Scientist: The binder covers a face of the C1q domain-containing protein from Mytilus, made of several strands and the loops around them.

The target's sequence is: MLEKRDTVAFSAYRSSSQTLSNGEIVIFDGAWTNVGKGYERSIGVFKAPNPGLYHLTAVVMSTEGNSLGLNLYHNGLRMTRSYLSGDGYKTGPFDVVILQKGDKVHIESDQIQTIFCNSNRYVTFSGYRIT

The 78-residue minibinder starts as: DRELAREVFKEAKEKGVSSMDQLFEFMIEKGFLPLQLEERGERLTIVWFRPTEEGVIVLEADARYKDKRVSVKDIRPH

How do they meet?

Colleague: The binder's first strand pairs with the backbone of target Tyr89 and Thr91, its next two strands lie against target Tyr128, and its second helix meets target Trp32 and Tyr122. Every structure here is predicted, and each verdict on binding is computed from those models rather than measured.

Scientist: What happens with methionine in place of binder Leu33, a first-strand residue touching target Ser11, Trp32 and Thr33?

Colleague: The candidate scores level with the start, which remains the running best. Methionine reaches the same residues, probably because it is similarly sized and nonpolar.

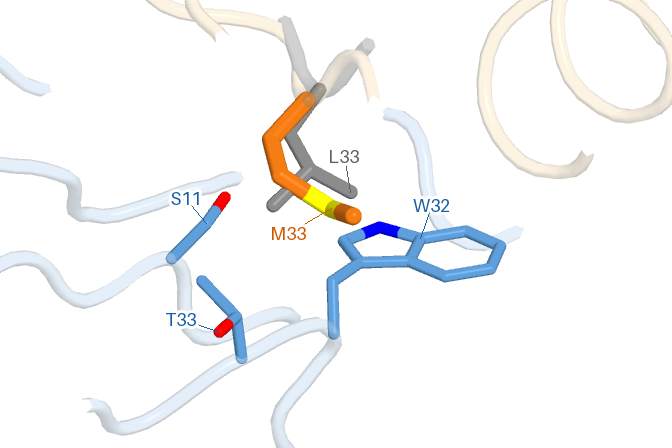
Methionine in place of Leu33 beside target Ser11, Trp32 and Thr33, with the old side chain gray, the new orange and the target blue. These views use one predicted model apiece and draw its polar contacts as dashes; the text counts only contacts that most of the models share.

Scientist: Binder Leu35 rests against target His55, Thr57, Ser126 and Tyr128, and binder Leu37 against target Val59 and Tyr89. What about valine in place of Leu35 and tyrosine in place of Leu37?

Colleague: Computed binding goes down. No reliable pose emerges, so neither replacement can be singled out.

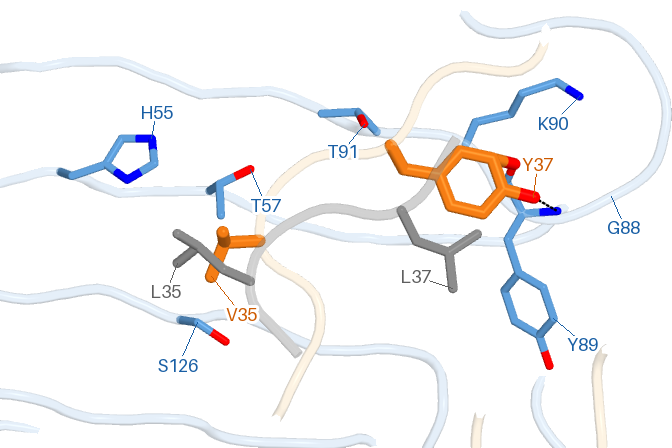
Valine and tyrosine in place of Leu35 and Leu37, near target His55, Thr57 and Tyr89.

Scientist: And lysine in place of Pro34, whose backbone hydrogen-bonds to target Ser126?

Colleague: That scores far below the running best, with its placement uncertain. Proline's ring may hold the strand in a shape that suits this surface.

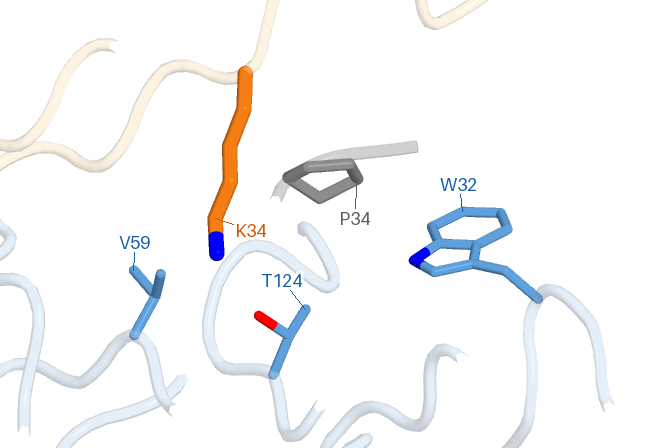
Lysine in place of Pro34, overlaid on the earlier pose near target Trp32, Val59 and Thr124.

Scientist: Binder Glu39 makes backbone hydrogen bonds to target Tyr89 and Lys90, while second-strand Phe49 covers target Ser11, Ser126 and Tyr128. What about tryptophan in place of Glu39 with leucine in place of Phe49?

Colleague: It is expected to be a much weaker binder. Lost charge or lost aromatic packing could be responsible, but there is no dependable pose to consult.

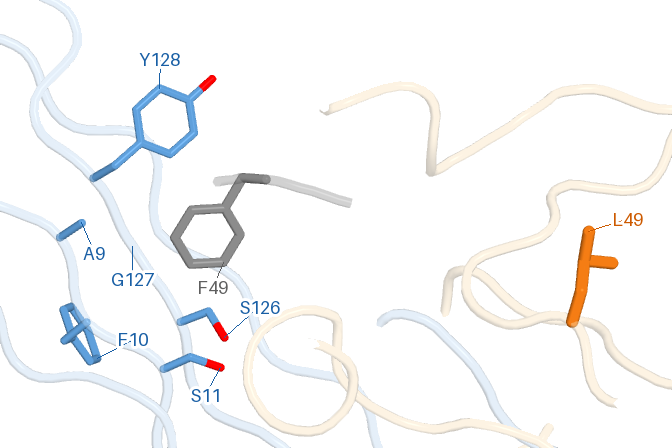
Leucine in place of Phe49, overlaid on the earlier pose near target Ser11, Ser126 and Tyr128.

Scientist: Leucine in place of Ile28, where the second helix touches target Trp32?

Colleague: Computed binding holds steady. Leucine meets the same ring, which apparently accepts either shape.

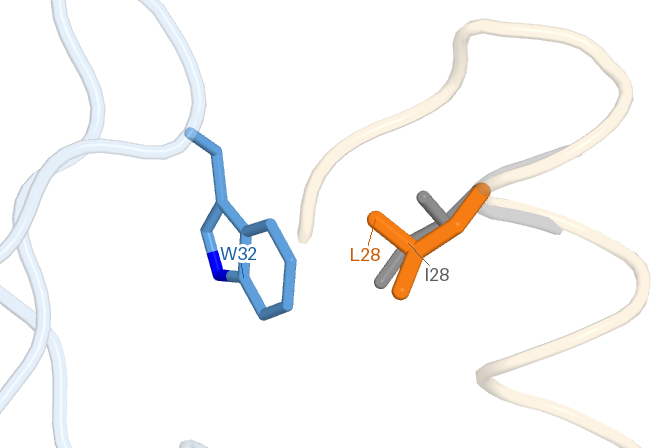
Leucine in place of Ile28, beside target Trp32.

Scientist: Glutamine in place of Leu33, against target Ser11, Trp32 and Thr33?

Colleague: It ties in silico. Those contacts persist, and binder Glu39 adds a hydrogen bond to target Tyr89's backbone. The site seems to tolerate a polar tip.

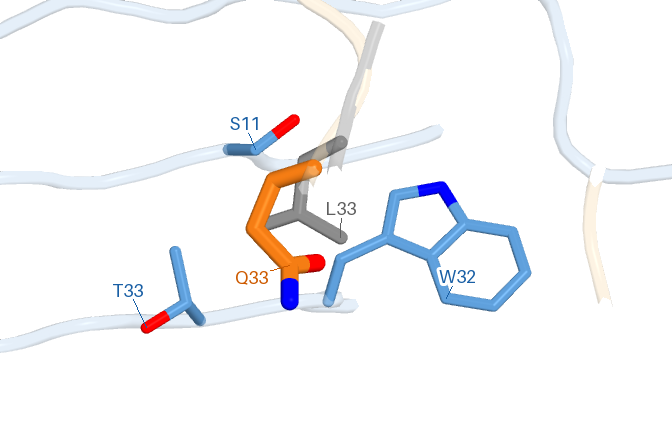
Glutamine in place of Leu33, beside target Ser11, Trp32 and Thr33.

Scientist: Alanine in place of Gln36, which hydrogen-bonds to target His55 and lies against target Thr57 and Thr91?

Colleague: The candidate scores about the same. Alanine only grazes target Thr57, Val59 and Thr91, suggesting that glutamine's side chain contributes little.

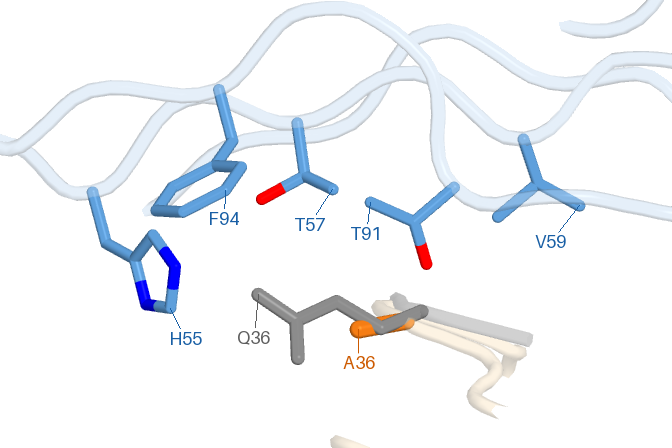
Alanine in place of Gln36, near target His55, Thr57 and Thr91.

Scientist: What about serine in place of Leu35, on the patch around target His55 and Tyr128, with histidine in place of third-strand Val58, which just brushes that tyrosine?

Colleague: It underperforms heavily in silico and cannot be placed reliably. Both replacements add polarity near target Tyr128, which may prefer nonpolar neighbours.

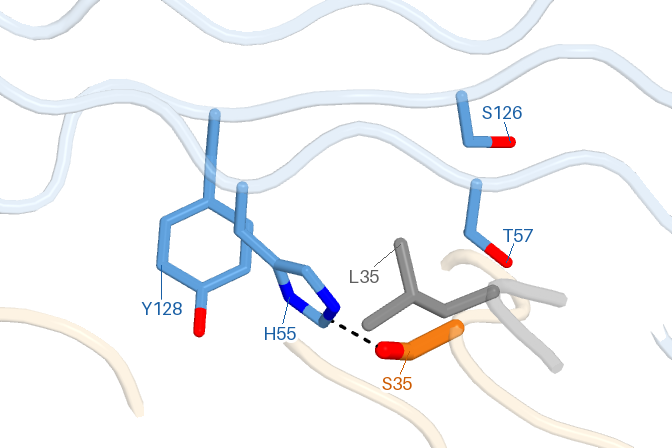
Serine in place of Leu35, near target His55, Thr57, Ser126 and Tyr128.

Scientist: Aspartate in place of Glu39, with its backbone bonds to target Tyr89 and Lys90?

Colleague: Computed binding hardly moves. Aspartate trades those bonds for a salt bridge to target Lys90. Losses elsewhere may offset it: binder Asp21, Pro34 and Leu37 give up contacts with target Tyr122, Ser126 and Val59, respectively.

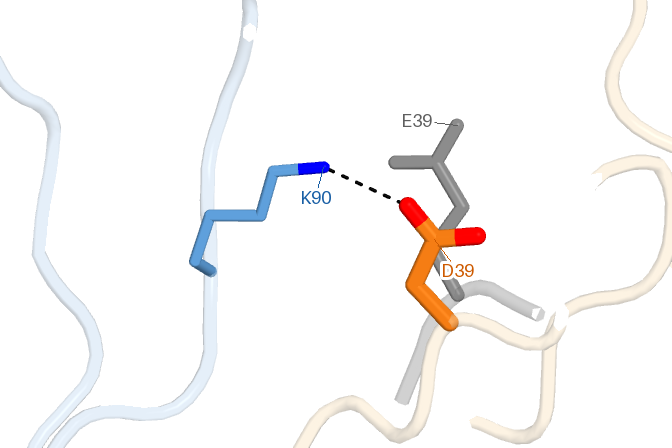
Aspartate in place of Glu39 beside target Lys90, with the old binder overlaid on the new pose.

Scientist: And asparagine in place of that same Glu39?

Colleague: That scores far below the running best, still the starting design, and gives no trustworthy pose. Asparagine resembles aspartate without the charge, so a negative charge near target Lys90 probably matters.

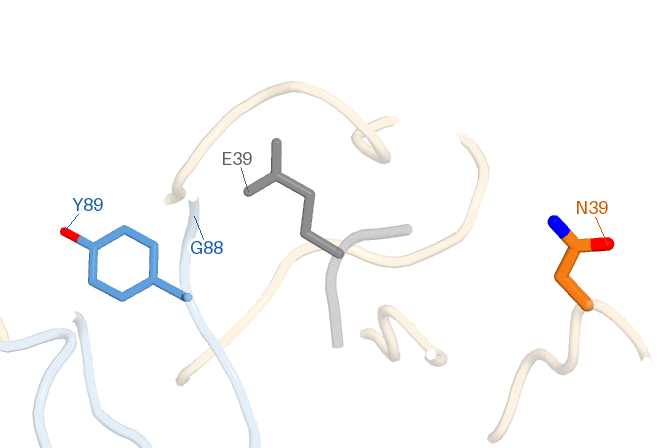
Asparagine in place of Glu39, overlaid on the earlier pose near target Gly88 and Tyr89.

Scientist: Phenylalanine in place of Leu33, against target Ser11, Trp32 and Thr33?

Colleague: It outperforms the start in silico and becomes the running best. Its neighbours are unchanged, while binder Leu35 gains a backbone hydrogen bond to target Thr57 and binder Glu39 loses its backbone pairing with target Tyr89. A broad ring may fit this patch better than leucine, methionine or glutamine.

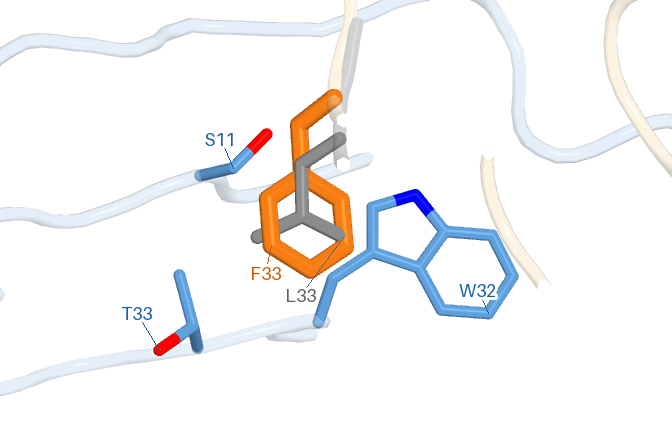
Phenylalanine in place of Leu33, beside target Ser11, Trp32 and Thr33.

Scientist: Binder Leu35 now touches target His55, Thr57 and Tyr128, and binder Gln36 hydrogen-bonds to that histidine. What about glutamine in place of Leu35 and serine in place of Gln36?

Colleague: Computed binding probably goes down. The new glutamine hydrogen-bonds to target His55 and Tyr128, and serine meets target Thr91. Those bonds may not repay the cost of burying a polar group, though the replacements aren't separated.

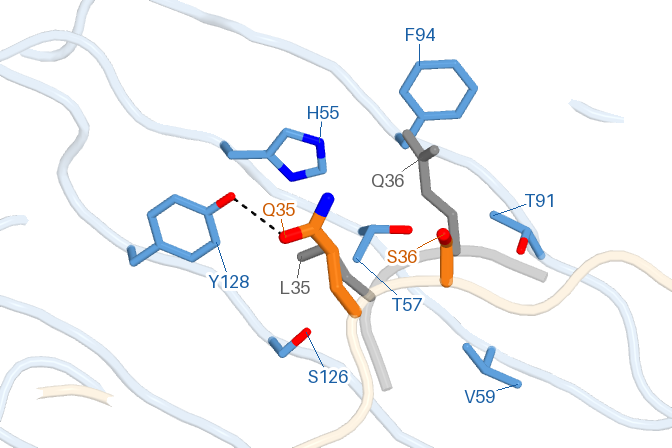
Glutamine and serine in place of Leu35 and Gln36, near target His55, Thr91 and Tyr128.

Scientist: Valine in place of Phe24, on the helix against target Tyr122, together with leucine in place of Glu53, a loop residue salt-bridged to target Lys4?

Colleague: This is expected to be a weaker binder. Valine still meets the tyrosine, but leucine loses the bridge and only skims target Arg5 and Thr7. The missing charge, the smaller helix side chain or both could explain it.

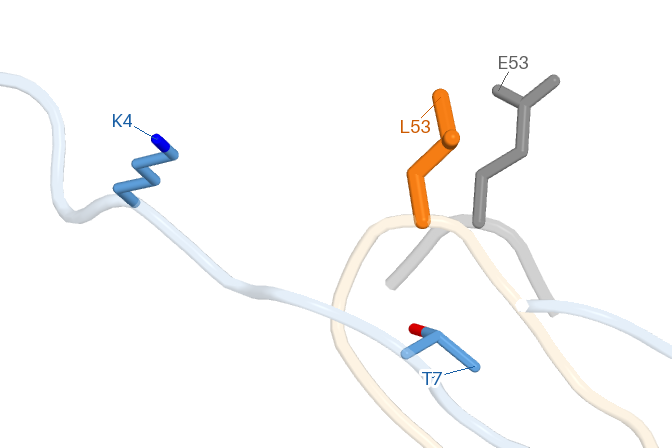
Leucine in place of Glu53, near target Lys4 and Thr7.

Scientist: Tyrosine in place of Glu54, a loop residue in faint contact with target Thr7?

Colleague: It scores above the running best and is carried forward alongside Phe33. Tyrosine's contact is just as faint, although binder Pro34 now leans on target Trp32. The local contacts don't explain the gain.

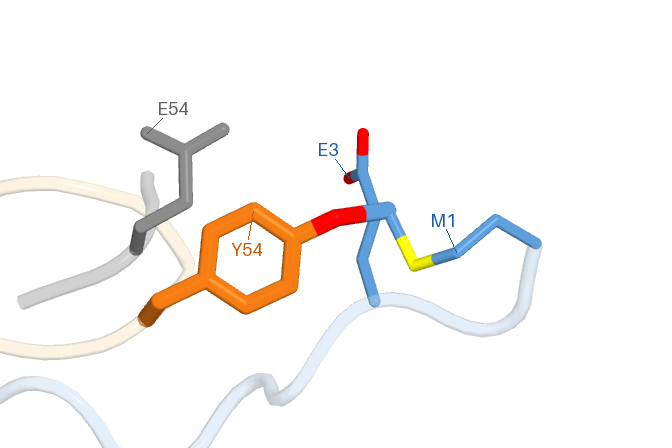
Tyrosine in place of Glu54, near target Met1 and Glu3.

Scientist: Binder Glu38 scarcely reaches target Tyr89, Lys90 and Thr91, and binder Glu53 now only brushes target Lys4 and Thr7. What about aspartate in place of each?

Colleague: Computed binding goes up, making this the running best. Binder Asp38 hydrogen-bonds to target Thr91's backbone and side chain. Binder Asp53 forms a salt bridge with target Lys4 and pairs backbones with target Arg5. Meanwhile binder Glu39 meets target Gly88, and binder Gln36 loses its bond to target His55. Shorter acids may position their charges more precisely, but neither earns the credit alone.

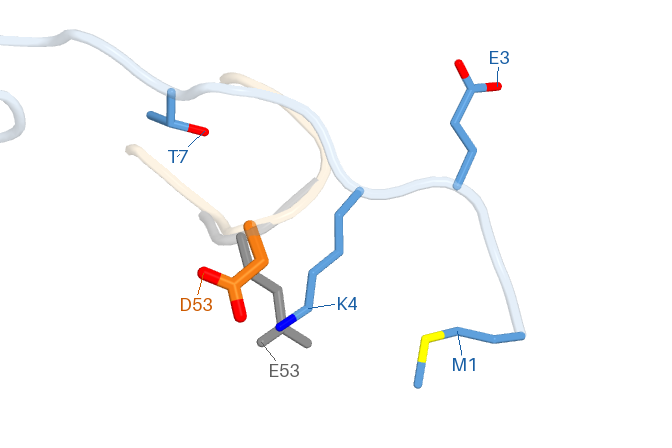
Aspartate in place of Glu53, near target Glu3, Lys4 and Thr7.

Scientist: Glutamate in place of Thr52, whose backbone bonds to target Thr7, with asparagine in place of third-strand Val56, against target Tyr128?

Colleague: It underperforms by a wide margin in silico. Neither new residue keeps a stable hold on the target. Contacts shift elsewhere: binder Tyr54 reaches target Tyr128 and Arg129, while binder Phe33 leaves target Trp32. Either replacement may unseat the binder's sheet.

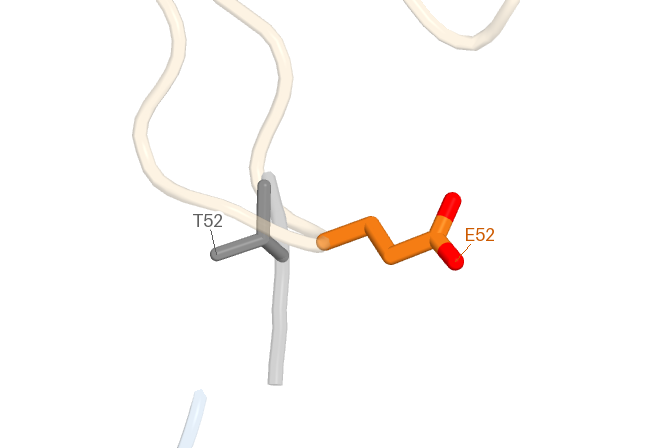
Glutamate in place of Thr52, with no target residue close enough to draw.

Scientist: Which design comes out best overall?

Colleague: The one carrying Phe33, Asp38, Asp53 and Tyr54. It is expected to be a much stronger binder than the start, and its interface is confidently predicted, with Tyr54 now against target Leu2, Glu3 and Lys4.

Its sequence is: DRELAREVFKEAKEKGVSSMDQLFEFMIEKGFFPLQLDERGERLTIVWFRPTDYGVIVLEADARYKDKRVSVKDIRPH

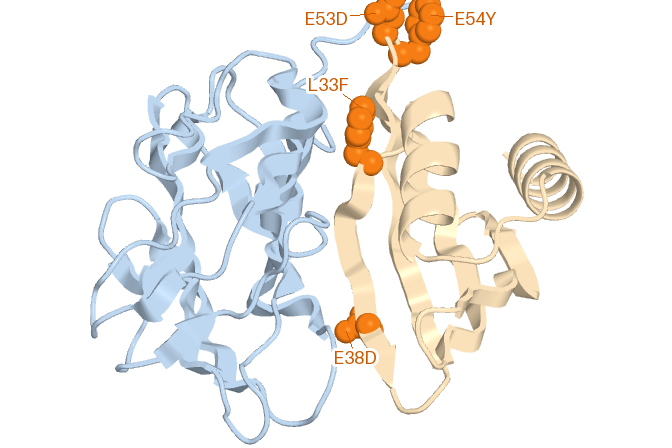
The final complex, with the target pale blue, the binder pale orange and side chains that differ from the start as orange spheres.

Scientist: So what does this target want from a binder?

Colleague: The predictions favor a first strand paired with target Tyr89 and Thr91. Along that binder strand, they favor an aromatic ring at 33 beside target Trp32, proline at 34, leucines kept at 35 and 37, and an acid at 39, while 36 can be small. They also favor nonpolar cover for target Tyr128 from binder Phe49, Val56 and Val58, and for target Tyr122 from binder Phe24, though that evidence, like the evidence for the leucines, comes from paired replacements. Aspartates at binder 38 and 53 help as a pair, facing target Thr91 and Lys4, and tyrosine helps at 54. The models argue against lysine at 34, a neutral residue at 39, and polar replacements for the nonpolar side chains around target Tyr128.